# Designing a Minibinder Against a NusG-like N-terminal Domain Protein

The target is a NusG-like N-terminal domain-containing protein from Lachnospiraceae.

Target sequence: MFLIWYILHCEKGKEKQAAELLRQRYCCLGKDEIFLITFEKMRRYNGNWHCQEETFLKGCVFAKIDSRKRLEKAAKETAVFRELGVGMYSLKLLKPERDFLEDMGGNTHCIAMSKGYIRDGETFVTEGPLCGRECKIRKIDRHKRMARIDSPLQIYQDQGLWTGLEIMAKS

Starting minibinder: FSPFMSKSQLKLFEELKAELEKFQKENFEKVKKALGLTDEETDNLFAYLEIQIAKAVLGVPKAN

This is the structural model for those sequences.
Amino acid sequence: MFLIWYILHCEKGKEKQAAELLRQRYCCLGKDEIFLITFEKMRRYNGNWHCQEETFLKGCVFAKIDSRKRLEKAAKETAVFRELGVGMYSLKLLKPERDFLEDMGGNTHCIAMSKGYIRDGETFVTEGPLCGRECKIRKIDRHKRMARIDSPLQIYQDQGLWTGLEIMAKS
Amino acid sequence: FSPFMSKSQLKLFEELKAELEKFQKENFEKVKKALGLTDEETDNLFAYLEIQIAKAVLGVPKAN
């Protein structure tokens, strides 16, 4: 029997605070995790490009835990305790959704920057989590070094997800 | 788009989720057998229904 993943929704910008408070109240043990998913984003400053982590899905906290009742109790207490909106609610993730997020973020829950090139209008990814997922790429912003991909998450079905992609060459 | 719920949306969602959870608890084996599913497939079906309830609740317009 595998652990079920849950997604909890909170106010945008409060994800780190929500995760910290949830961890305190849920008291994670063993394989339990309450975490954010991040992606690598390139930023230019001081004349150089720097890699930074940014929240992949704003307003979302993920939980890989064994007791939904205890998680929901912790979420209610976190919401009442303050500032994070009236309440957080949880949804179970479907197996394809969990598998996607687990594959993209790995053990660090950080979606690494992908690298590729464009040849004759086609995108080829040579490095990173988008390798082998070129057909899911819907838009590339070369200036920001990002790509929009189809979302496998049902709650975001009609939305794109942005993650890092650097196009090294275009021909 | 944001999956963040207002107070009224959250109240509605929690009520509907509770009804689904009750139905699932009382009917899991009946649904599984009727549809010829495994335990895991049946769990996924109920998880999918919960997500669809959330999407429906989020689609309820709020008055300004």
């Amino acid at each position: 029997m595998f652990l079920i993943w849950y997604i909890l929704h909170c106010e945008k910008g409060k994800e780190k605070q929500a995760a910290e408070l949830l961890r305190q109240r849920y008291c994670c043990l063993g394989k339990d995790e309450i975490f954010l998913i991040t992606f690598e984003k390139m930023r230019r400053y001081n004349g150089n490009w720097h890699c930074q982590e940014e929240t992949f899905l704003k307003g979302c906290v993920f939980a890989k835990i064994d007791s939904r009742k205890r998680l929901e109790k912790a979420a209610k207490e976190t919401a009442v305790f303050r500032e994070l909106g009236v309440g957080m609610y949880s949804l179970k993730l479907l197996k394809p959704e969990r598998d996607f997020l687990e594959d993209m973020g790995g053990n660090t829950h950080c979606i690494a920057m992908s690298k590729g090139y464009i040849r004759d209008g086609e995108t080829f990814v040579t490095e990173g989590p988008l390798c082998g997922r070129e057909c899911k790429i819907r838009k590339i912003d070369r200036h920001k070094r990002m790509a929009r991909i189809d979302s496998p998450l049902q709650i975001y079905q009609d939305q794109g997800l942005w993650t890092g992609l650097e196009i090294m060459a275009k021909s | 788009f944001s999956p963040f719920m207002s107070k009224s949306q959250l109240k509605l969602f929690e009520e509907l989720k509770a009804e689904l959870e009750k139905f699932q608890k009382e009917n899991f084996e009946k649904v599984k057998k009727a549809l010829g599913l495994t335990d895991e497939e049946t769990d996924n079906l109920f998880a999918y229904l919960e997500i669809q309830i959330a999407k429906a609740v989020l689609g309820v317009p709020k008055a300004n």

Every structure and every verdict on binding below is computed, not measured in a laboratory.

## 1. Positions 1 and 44

Problem: The starting design is the first reference, the design to beat. Two mutations are made: F to M at position 1, in the N-terminal loop, and N to E at position 44, on helix 2. F1 packs against target Y156 and Q159, while N44 only grazes target L94 and K95. Can the variant out-bind the reference?

Solution: Yes, it is predicted to, by a wide margin, and it becomes the new reference. M1 now makes a backbone hydrogen bond to Q159. E44 packs on L94, and its side chain hydrogen-bonds to the backbone of K95. A negative charge probably suits the neighborhood of a lysine, though the two mutations' shares can't be separated.

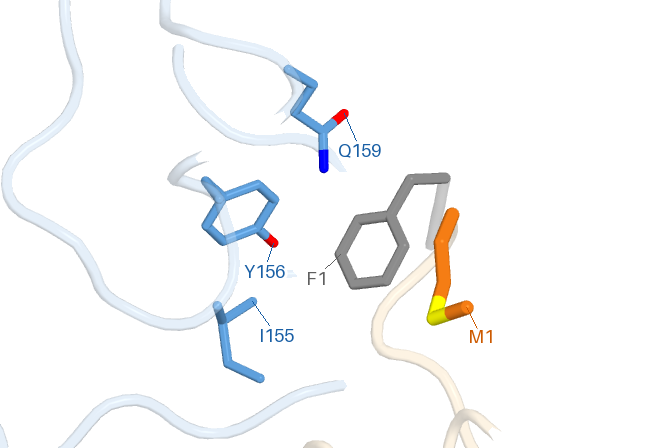
Close-up of F1M with target residues I155, Y156 and Q159; the old side chain is gray, the new one orange and the target blue. Only one of the repeated predictions is pictured each time, with dashes for its possible hydrogen bonds; the text goes by what most predictions agree on, which may be fewer bonds.

## 2. Positions 1, 43 and 58

Problem: This variant combines M to I at position 1, D to E at position 43 and L to W at position 58, the last two on helix 2. M1 offers its backbone hydrogen bond to Q159, D43 brushes K92, and L58 lightly touches Y89 and I155. Do these mutations render the binder less effective at binding the target?

Solution: Yes, much less effective, by prediction; the reference stays. I1 keeps the hydrogen bond, and W58 gains packing on Y89, L91 and I155. But the whole pose shifts, and E50 no longer packs on L91. Tryptophan may simply be too large for this spot.

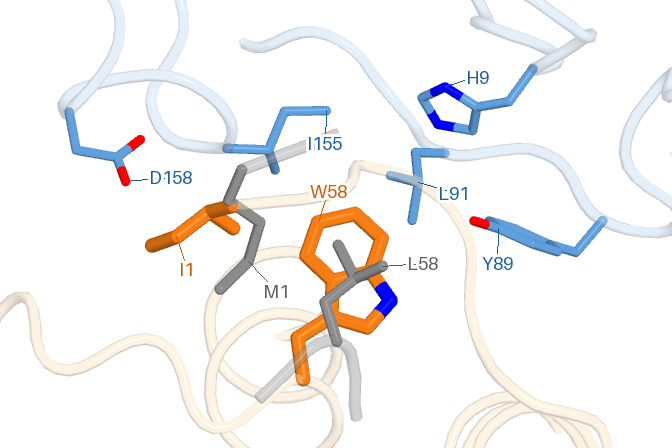
Close-up of L58W and M1I with target residues H9, Y89, L91, I155 and D158.

## 3. Positions 13, 50 and 54

Problem: The mutations are F to N at position 13 on helix 1, and E to M at position 50 and A to L at position 54 on helix 2. F13 packs on target Y89 and L91. E50 forms a salt bridge with R68 and packs on L91, which A54 also touches. Is this combination deleterious to binding of the target?

Solution: Yes, severely so in the model, and the reference is kept. The prediction doesn't settle on a binding pose, so there are no new contacts to read. One likely factor is that methionine has no charge to offer R68.

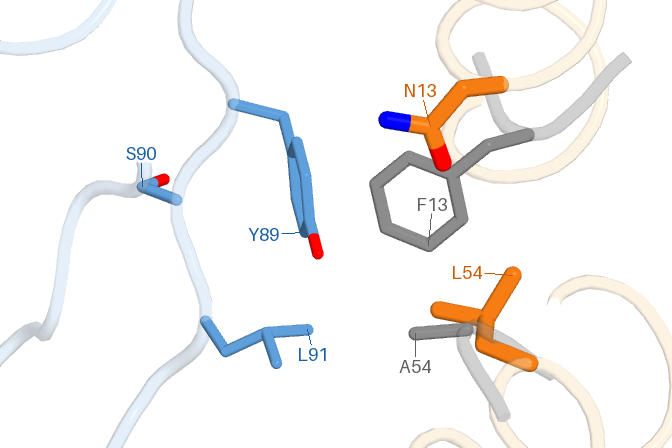
Close-up of F13N and A54L, laid onto the earlier design's pose, with target residues Y89, S90 and L91.

## 4. Positions 4, 5, 14 and 54

Problem: Two loop mutations, F to A at position 4 and M to P at position 5, join E to Q at position 14 on helix 1 and A to I at position 54 on helix 2. F4 packs on C10, E11 and V86, M5 packs on Y89, E14 grazes Y89, and A54 sits on L91. Can the variant out-bind the reference?

Solution: No, it is predicted to fall far short, and the reference stands. A4 and P5 hold no steady contact with the target, Q14 only skims M88, and I54 still packs on L91. The pose shifts too. Alanine is probably too small to replace the phenylalanine's packing.

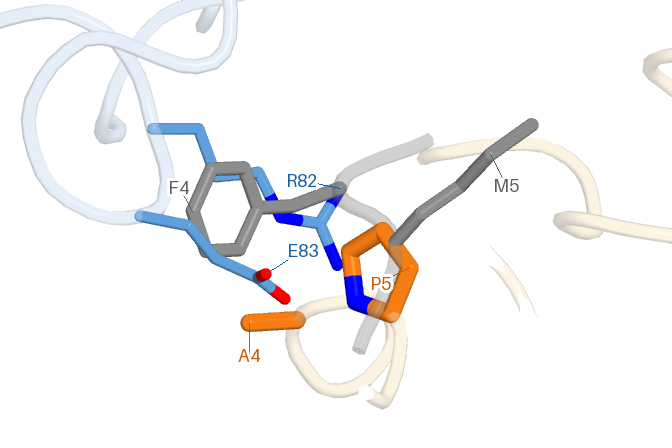
Close-up of F4A and M5P, with the old binder laid onto the new pose, and target residues R82 and E83.

## 5. Positions 10 and 50

Problem: Here L becomes Q at position 10 on helix 1, and E becomes Y at position 50 on helix 2. L10 packs on target G87 and Y89; E50 pairs with R68 and packs on L91. Does this pair render the binder less effective at binding the target?

Solution: Yes, far less effective in the prediction, so the reference is unchanged. No reliable pose emerges. Tyrosine can't replace glutamate's negative charge opposite R68, which may matter, but the mutation at position 10 could share the blame.

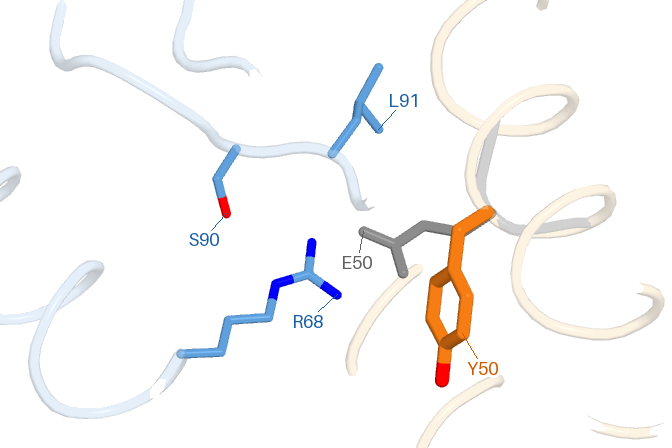
Close-up of E50Y, laid onto the earlier design's pose, with target residues R68, S90 and L91.

## 6. Positions 10, 18 and 51

Problem: The mutations are L to E at position 10 and A to K at position 18, both on helix 1, and I to Q at position 51 on helix 2. L10 packs on G87 and Y89, A18 has no steady contact, and I51 packs on L91, L94 and Q154. Is this set deleterious to binding of the target?

Solution: Yes, strongly deleterious, the model suggests; the reference remains. E10 keeps only Y89, and K18 still touches nothing steadily. Q51 gains side-chain hydrogen bonds to E97 and the backbone of K92, but loses L91 and Q154. Swapping greasy side chains for polar ones likely costs more here than the new hydrogen bonds return.

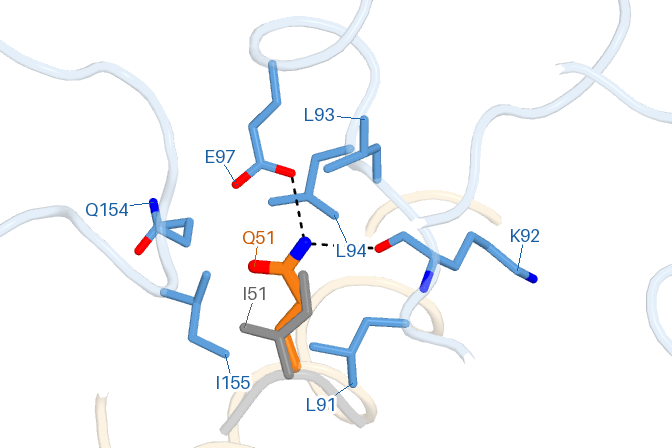
Close-up of I51Q with target residues L91, K92, L93, L94, E97, Q154 and I155.

## 7. Positions 50 and 54

Problem: Both mutations lie on helix 2: E to I at position 50 and A to N at position 54. E50 makes the salt bridge with R68 and packs on L91, where A54 also rests. Can the variant out-bind the reference?

Solution: No, it is expected to do far worse, and the reference is retained. The model can't place this binder with confidence. Isoleucine is greasy but uncharged, so R68 probably loses its partner; asparagine's part is unclear.

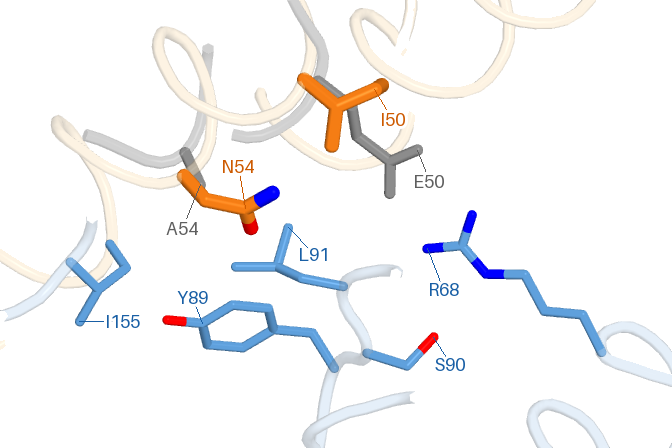
Close-up of E50I and A54N, laid onto the earlier design's pose, with target residues R68, Y89, S90, L91 and I155.

## 8. Positions 44, 55 and 58

Problem: Three helix 2 mutations come together: E to V at position 44, K to D at position 55 and L to Y at position 58. E44 packs on L94 and hydrogen-bonds to the backbone of K95. K55 packs on Q154 and hydrogen-bonds to its backbone, and L58 grazes Y89 and I155. Do they render the binder less effective at binding the target?

Solution: Yes, much less effective, according to the prediction, and the reference holds. No dependable pose is found. Valine can't form E44's side-chain hydrogen bond, which may contribute, but nothing here isolates one culprit.

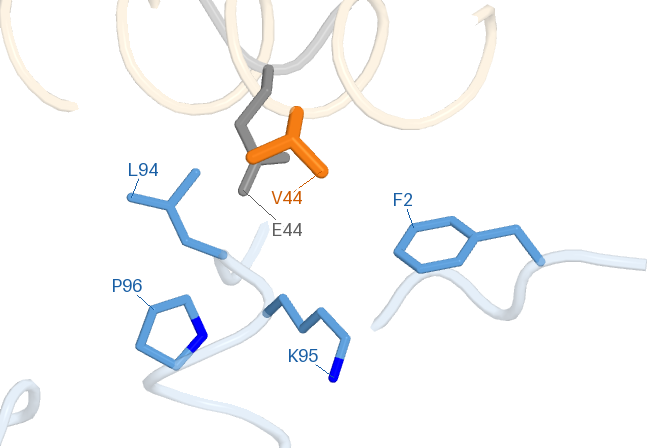
Close-up of E44V with target residues F2, L94, K95 and P96.

## 9. Positions 21, 50 and 54

Problem: The variant carries E to F at position 21 on helix 1, plus E to F at position 50 and A to L at position 54 on helix 2. E21 has no steady contact, E50 bridges to R68 and packs on L91, and A54 packs on L91. Is this deleterious to binding of the target?

Solution: Yes, heavily so by computation; the reference is untouched. Again the pose is too uncertain to interpret. The variant removes two negative charges, one of them paired with R68, which probably hurts.

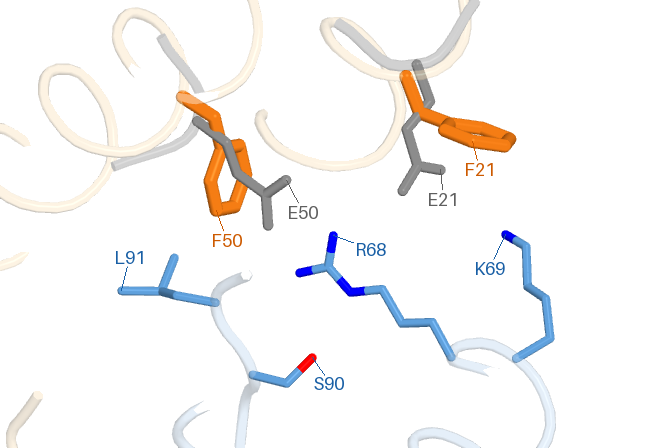
Close-up of E50F and E21F, laid onto the earlier design's pose, with target residues R68, K69, S90 and L91.

## 10. Positions 4, 17 and 40

Problem: The mutations are F to M at position 4 in the loop, K to I at position 17 on helix 1 and E to S at position 40 on helix 2. F4 packs on C10, E11 and V86. K17 lies near the like-charged R68 but forms a salt bridge with E72, and E40 brushes K95. Can the variant out-bind the reference?

Solution: No, it is predicted to trail badly, and the reference stays. M4 keeps C10 and V86, I17 merely skims R68, and S40 touches nothing steadily. E21 picks up a salt bridge with R68, yet the loss of K17's bridge to E72 may outweigh it.

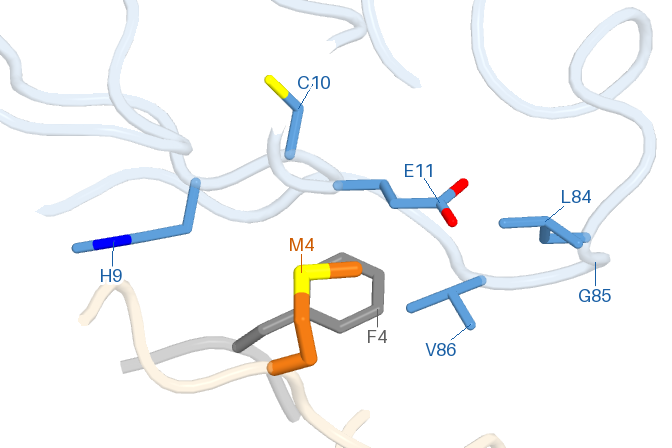
Close-up of F4M with target residues H9, C10, E11, L84, G85 and V86.

## 11. Positions 6, 24, 43 and 44

Problem: This variant has S to N at position 6 in the loop, Q to E at position 24 on helix 1, and D to E at position 43 and E to Y at position 44 on helix 2. S6 grazes V86, Q24 has no steady contact, and D43 brushes K92. E44 packs on L94 and hydrogen-bonds to the backbone of K95. Do these mutations render the binder less effective at binding the target?

Solution: No, more effective, the model predicts, by a clear margin; this is the new reference. Y44 packs on L3, I4, L94 and K95, and its side chain hydrogen-bonds to the backbone of L3. E24 forms a salt bridge with K92, E43 packs on L3, and N6 has no steady contact. Tyrosine's larger aromatic surface plausibly helps, though credit can't be divided.

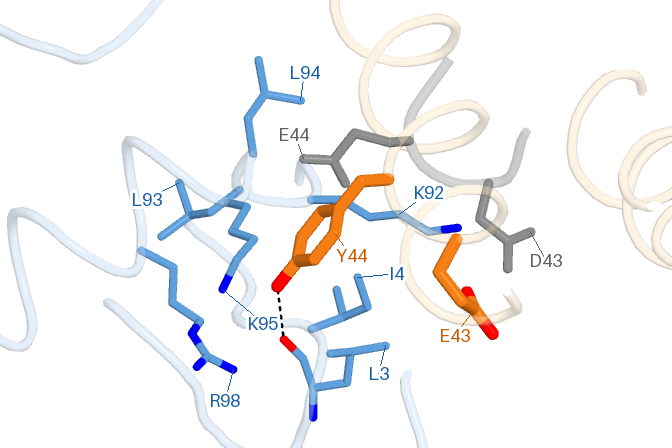
Close-up of E44Y and D43E with target residues L3, I4, K92, L93, L94, K95 and R98.

## 12. Positions 5, 13 and 50

Problem: Now M becomes D at position 5 in the loop, F becomes L at position 13 on helix 1, and E becomes Q at position 50 on helix 2. M5 packs on Y89, and F13 on Y89 and L91. E50 bridges to R68, packs on L91 and K92, and hydrogen-bonds to the backbone of K92. Is this trio deleterious to binding of the target?

Solution: Yes, severely, in the prediction, so the reference is kept. The binder finds no trustworthy pose. Glutamine resembles glutamate in size but is neutral, which fits the idea that charge matters at position 50.

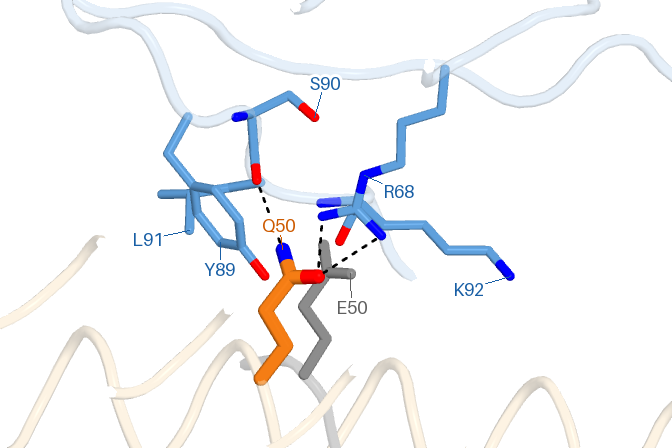
Close-up of E50Q with target residues R68, Y89, S90, L91 and K92.

## 13. Positions 2 and 17

Problem: The mutations are S to D at position 2 in the loop and K to L at position 17 on helix 1. S2 has no steady contact; K17 makes its salt bridge with E72 beside R68. Can the variant out-bind the reference?

Solution: No, it is predicted to fall clearly short, and the reference remains. D2 still touches nothing steadily, and L17 only skims R68. The pose shifts, and P3 loses its contacts with H9, Y89 and Y156. Leucine can't pair with E72, a likely part of the cost.

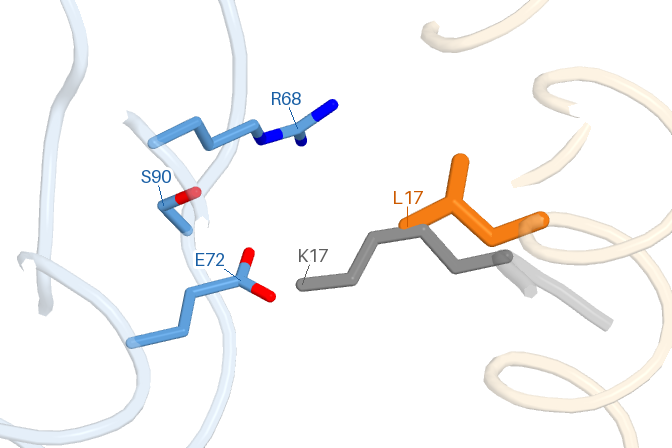
Close-up of K17L with target residues R68, E72 and S90.

## 14. Positions 14, 43, 51 and 54

Problem: E to T at position 14 on helix 1 joins three helix 2 mutations: E to A at position 43, I to V at position 51 and A to Q at position 54. E14 sits near the like-charged E72, E43 packs on L3, I51 packs on L91, L94, Q154 and I155, and A54 packs on L91. Does this set render the binder less effective at binding the target?

Solution: Yes, less effective, by a clear predicted margin; the reference stays. T14 has no steady contact, A43 moves to F2, and Q54 keeps L91. V51 retains only L94, perhaps because valine is smaller than isoleucine.

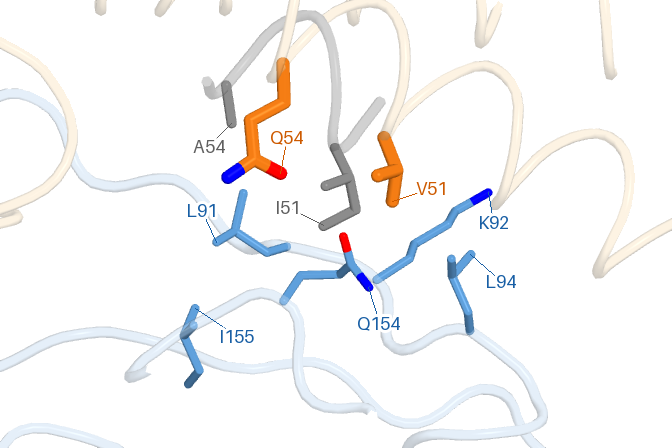
Close-up of I51V and A54Q with target residues L91, K92, L94, Q154 and I155.

## 15. Positions 5, 17, 40 and 47

Problem: Four positions turn to branched, greasy residues: M to I at 5 in the loop, K to V at 17 on helix 1, and E to L at 40 and A to V at 47 on helix 2. M5 packs on Y89, K17 bridges to E72, E40 packs on L3 and bridges to K95, and A47 packs on K92. Is the change deleterious to binding of the target?

Solution: Yes, strongly deleterious by prediction, and the reference stands. No firm pose results. Two charged residues with salt-bridge partners become neutral, which is probably costly.

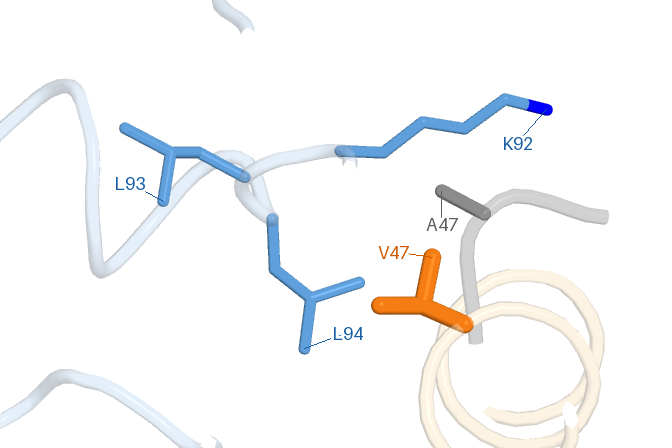
Close-up of A47V with target residues K92, L93 and L94.

## 16. Positions 14, 52 and 60

Problem: The mutations are E to K at position 14 on helix 1, Q to M at position 52 on helix 2 and V to S at position 60 in the loop that follows. E14 faces like charge from E72, while Q52 and V60 have no steady contact. Can the variant out-bind the reference?

Solution: Yes, it is predicted to, by a clear margin, and it becomes the new reference. K14 packs on M88, and its side chain hydrogen-bonds to that residue's backbone. M52 just grazes Q154, and S60 touches nothing steadily. Removing a negative charge near E72 likely helps, though the other mutations may contribute.

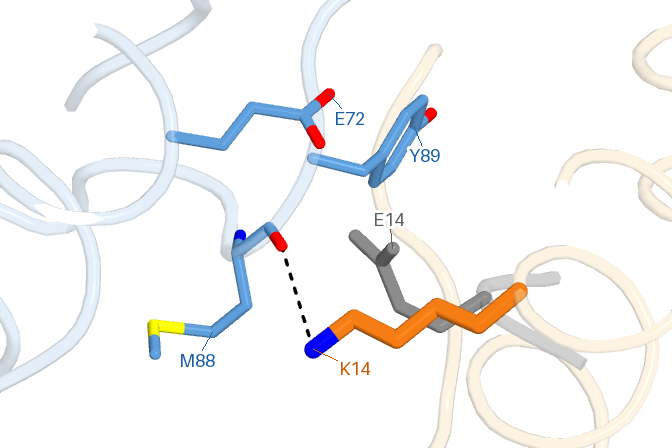
Close-up of E14K with target residues E72, M88 and Y89.

## 17. Positions 10, 17, 21 and 43

Problem: On helix 1, L becomes Q at position 10, K becomes S at 17 and E becomes S at 21; on helix 2, E becomes D at 43. L10 packs on M88 and Y89, K17 packs on R68 and bridges to E72, E21 bridges to R68, and E43 packs on F2. Do these mutations render the binder less effective at binding the target?

Solution: Yes, far less effective, the model indicates; the reference is unchanged. Q10 still packs on Y89 and hydrogen-bonds to the backbone of M88, but S17, S21 and D43 have no steady contact. Two salt bridges vanish with the serines, a probable reason for the drop.

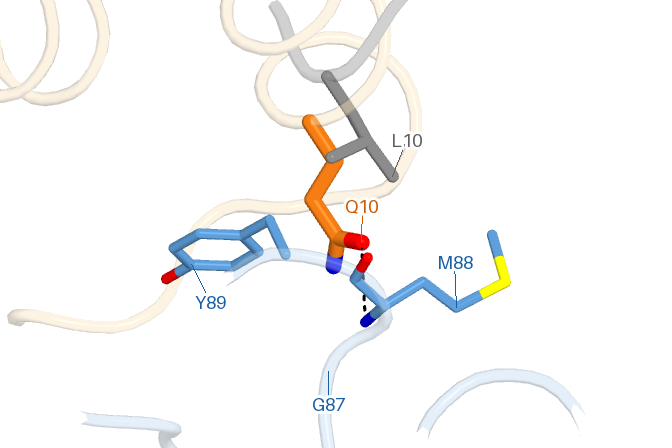
Close-up of L10Q with target residues G87, M88 and Y89.

## 18. Positions 10, 40, 47 and 51

Problem: L to F at position 10 on helix 1 comes with E to Q at position 40, A to I at position 47 and I to M at position 51 on helix 2. L10 packs on M88 and Y89, E40 packs on F2 and bridges to K95, A47 packs on K92, and I51 packs on L91, L94 and I155. Is this variant's set of mutations deleterious to binding of the target?

Solution: Yes, clearly deleterious by prediction, and the reference is retained. F10 keeps both neighbors, and I47 gains F2, I4 and L94. M51 trades L91 for Q154, and Q40 only grazes M1 and F2. The neutral glutamine can't bridge to K95, which may outweigh the added packing.

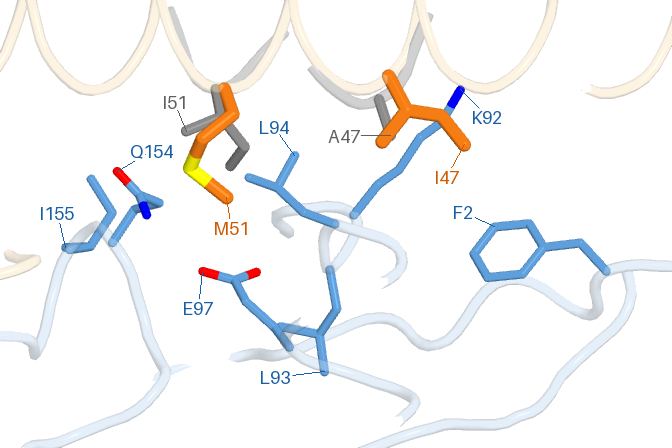
Close-up of I51M and A47I with target residues F2, K92, L93, L94, E97, Q154 and I155.

## The best design

The overall best is the variant from section 16, predicted to bind far better than the starting design.

Final sequence: MSPFMNKSQLKLFKELKAELEKFEKENFEKVKKALGLTDEETEYLFAYLEIMIAKAVLGSPKAN

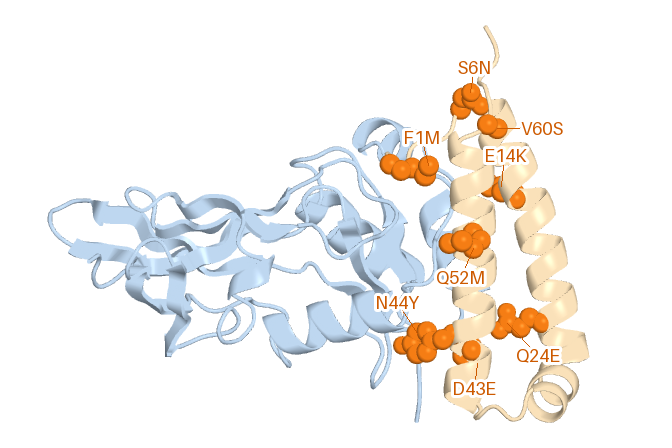
The whole final complex, with the target pale blue, the binder pale orange and the side chains that differ from the start as orange spheres.

## What this target wants from a binder

The predictions favor charged residues matched to the target's own charges. Position 50 should stay glutamate, facing R68: M, Y, I, F and Q all appear only in variants with large predicted losses, though always beside other mutations. Position 17 favors lysine, opposite E72; I, L, V and S all accompany losses. Glutamate at position 40, near K95, looks worth keeping, and E21 and E24 add salt bridges with R68 and K92. Near E72, position 14 appears to prefer lysine to glutamate.

Between these charges, the target wants greasy contact. Leucine at 10, phenylalanine at 13 and isoleucine at 51 serve Y89, L91 and L94, and no substitute tried there comes with a gain. In the loop, F4 and M5 follow the same pattern, while P3, never mutated, packs on H9 and Y156. Position 44 seems to favor a large aromatic that reaches I4 and L94.

What to avoid, on this evidence, is neutralizing the paired charges, putting polar residues at the greasy positions, or adding bulk at positions 54 and 58. Most of these mutations were tested in combination, so each lesson is a lean, not a proof.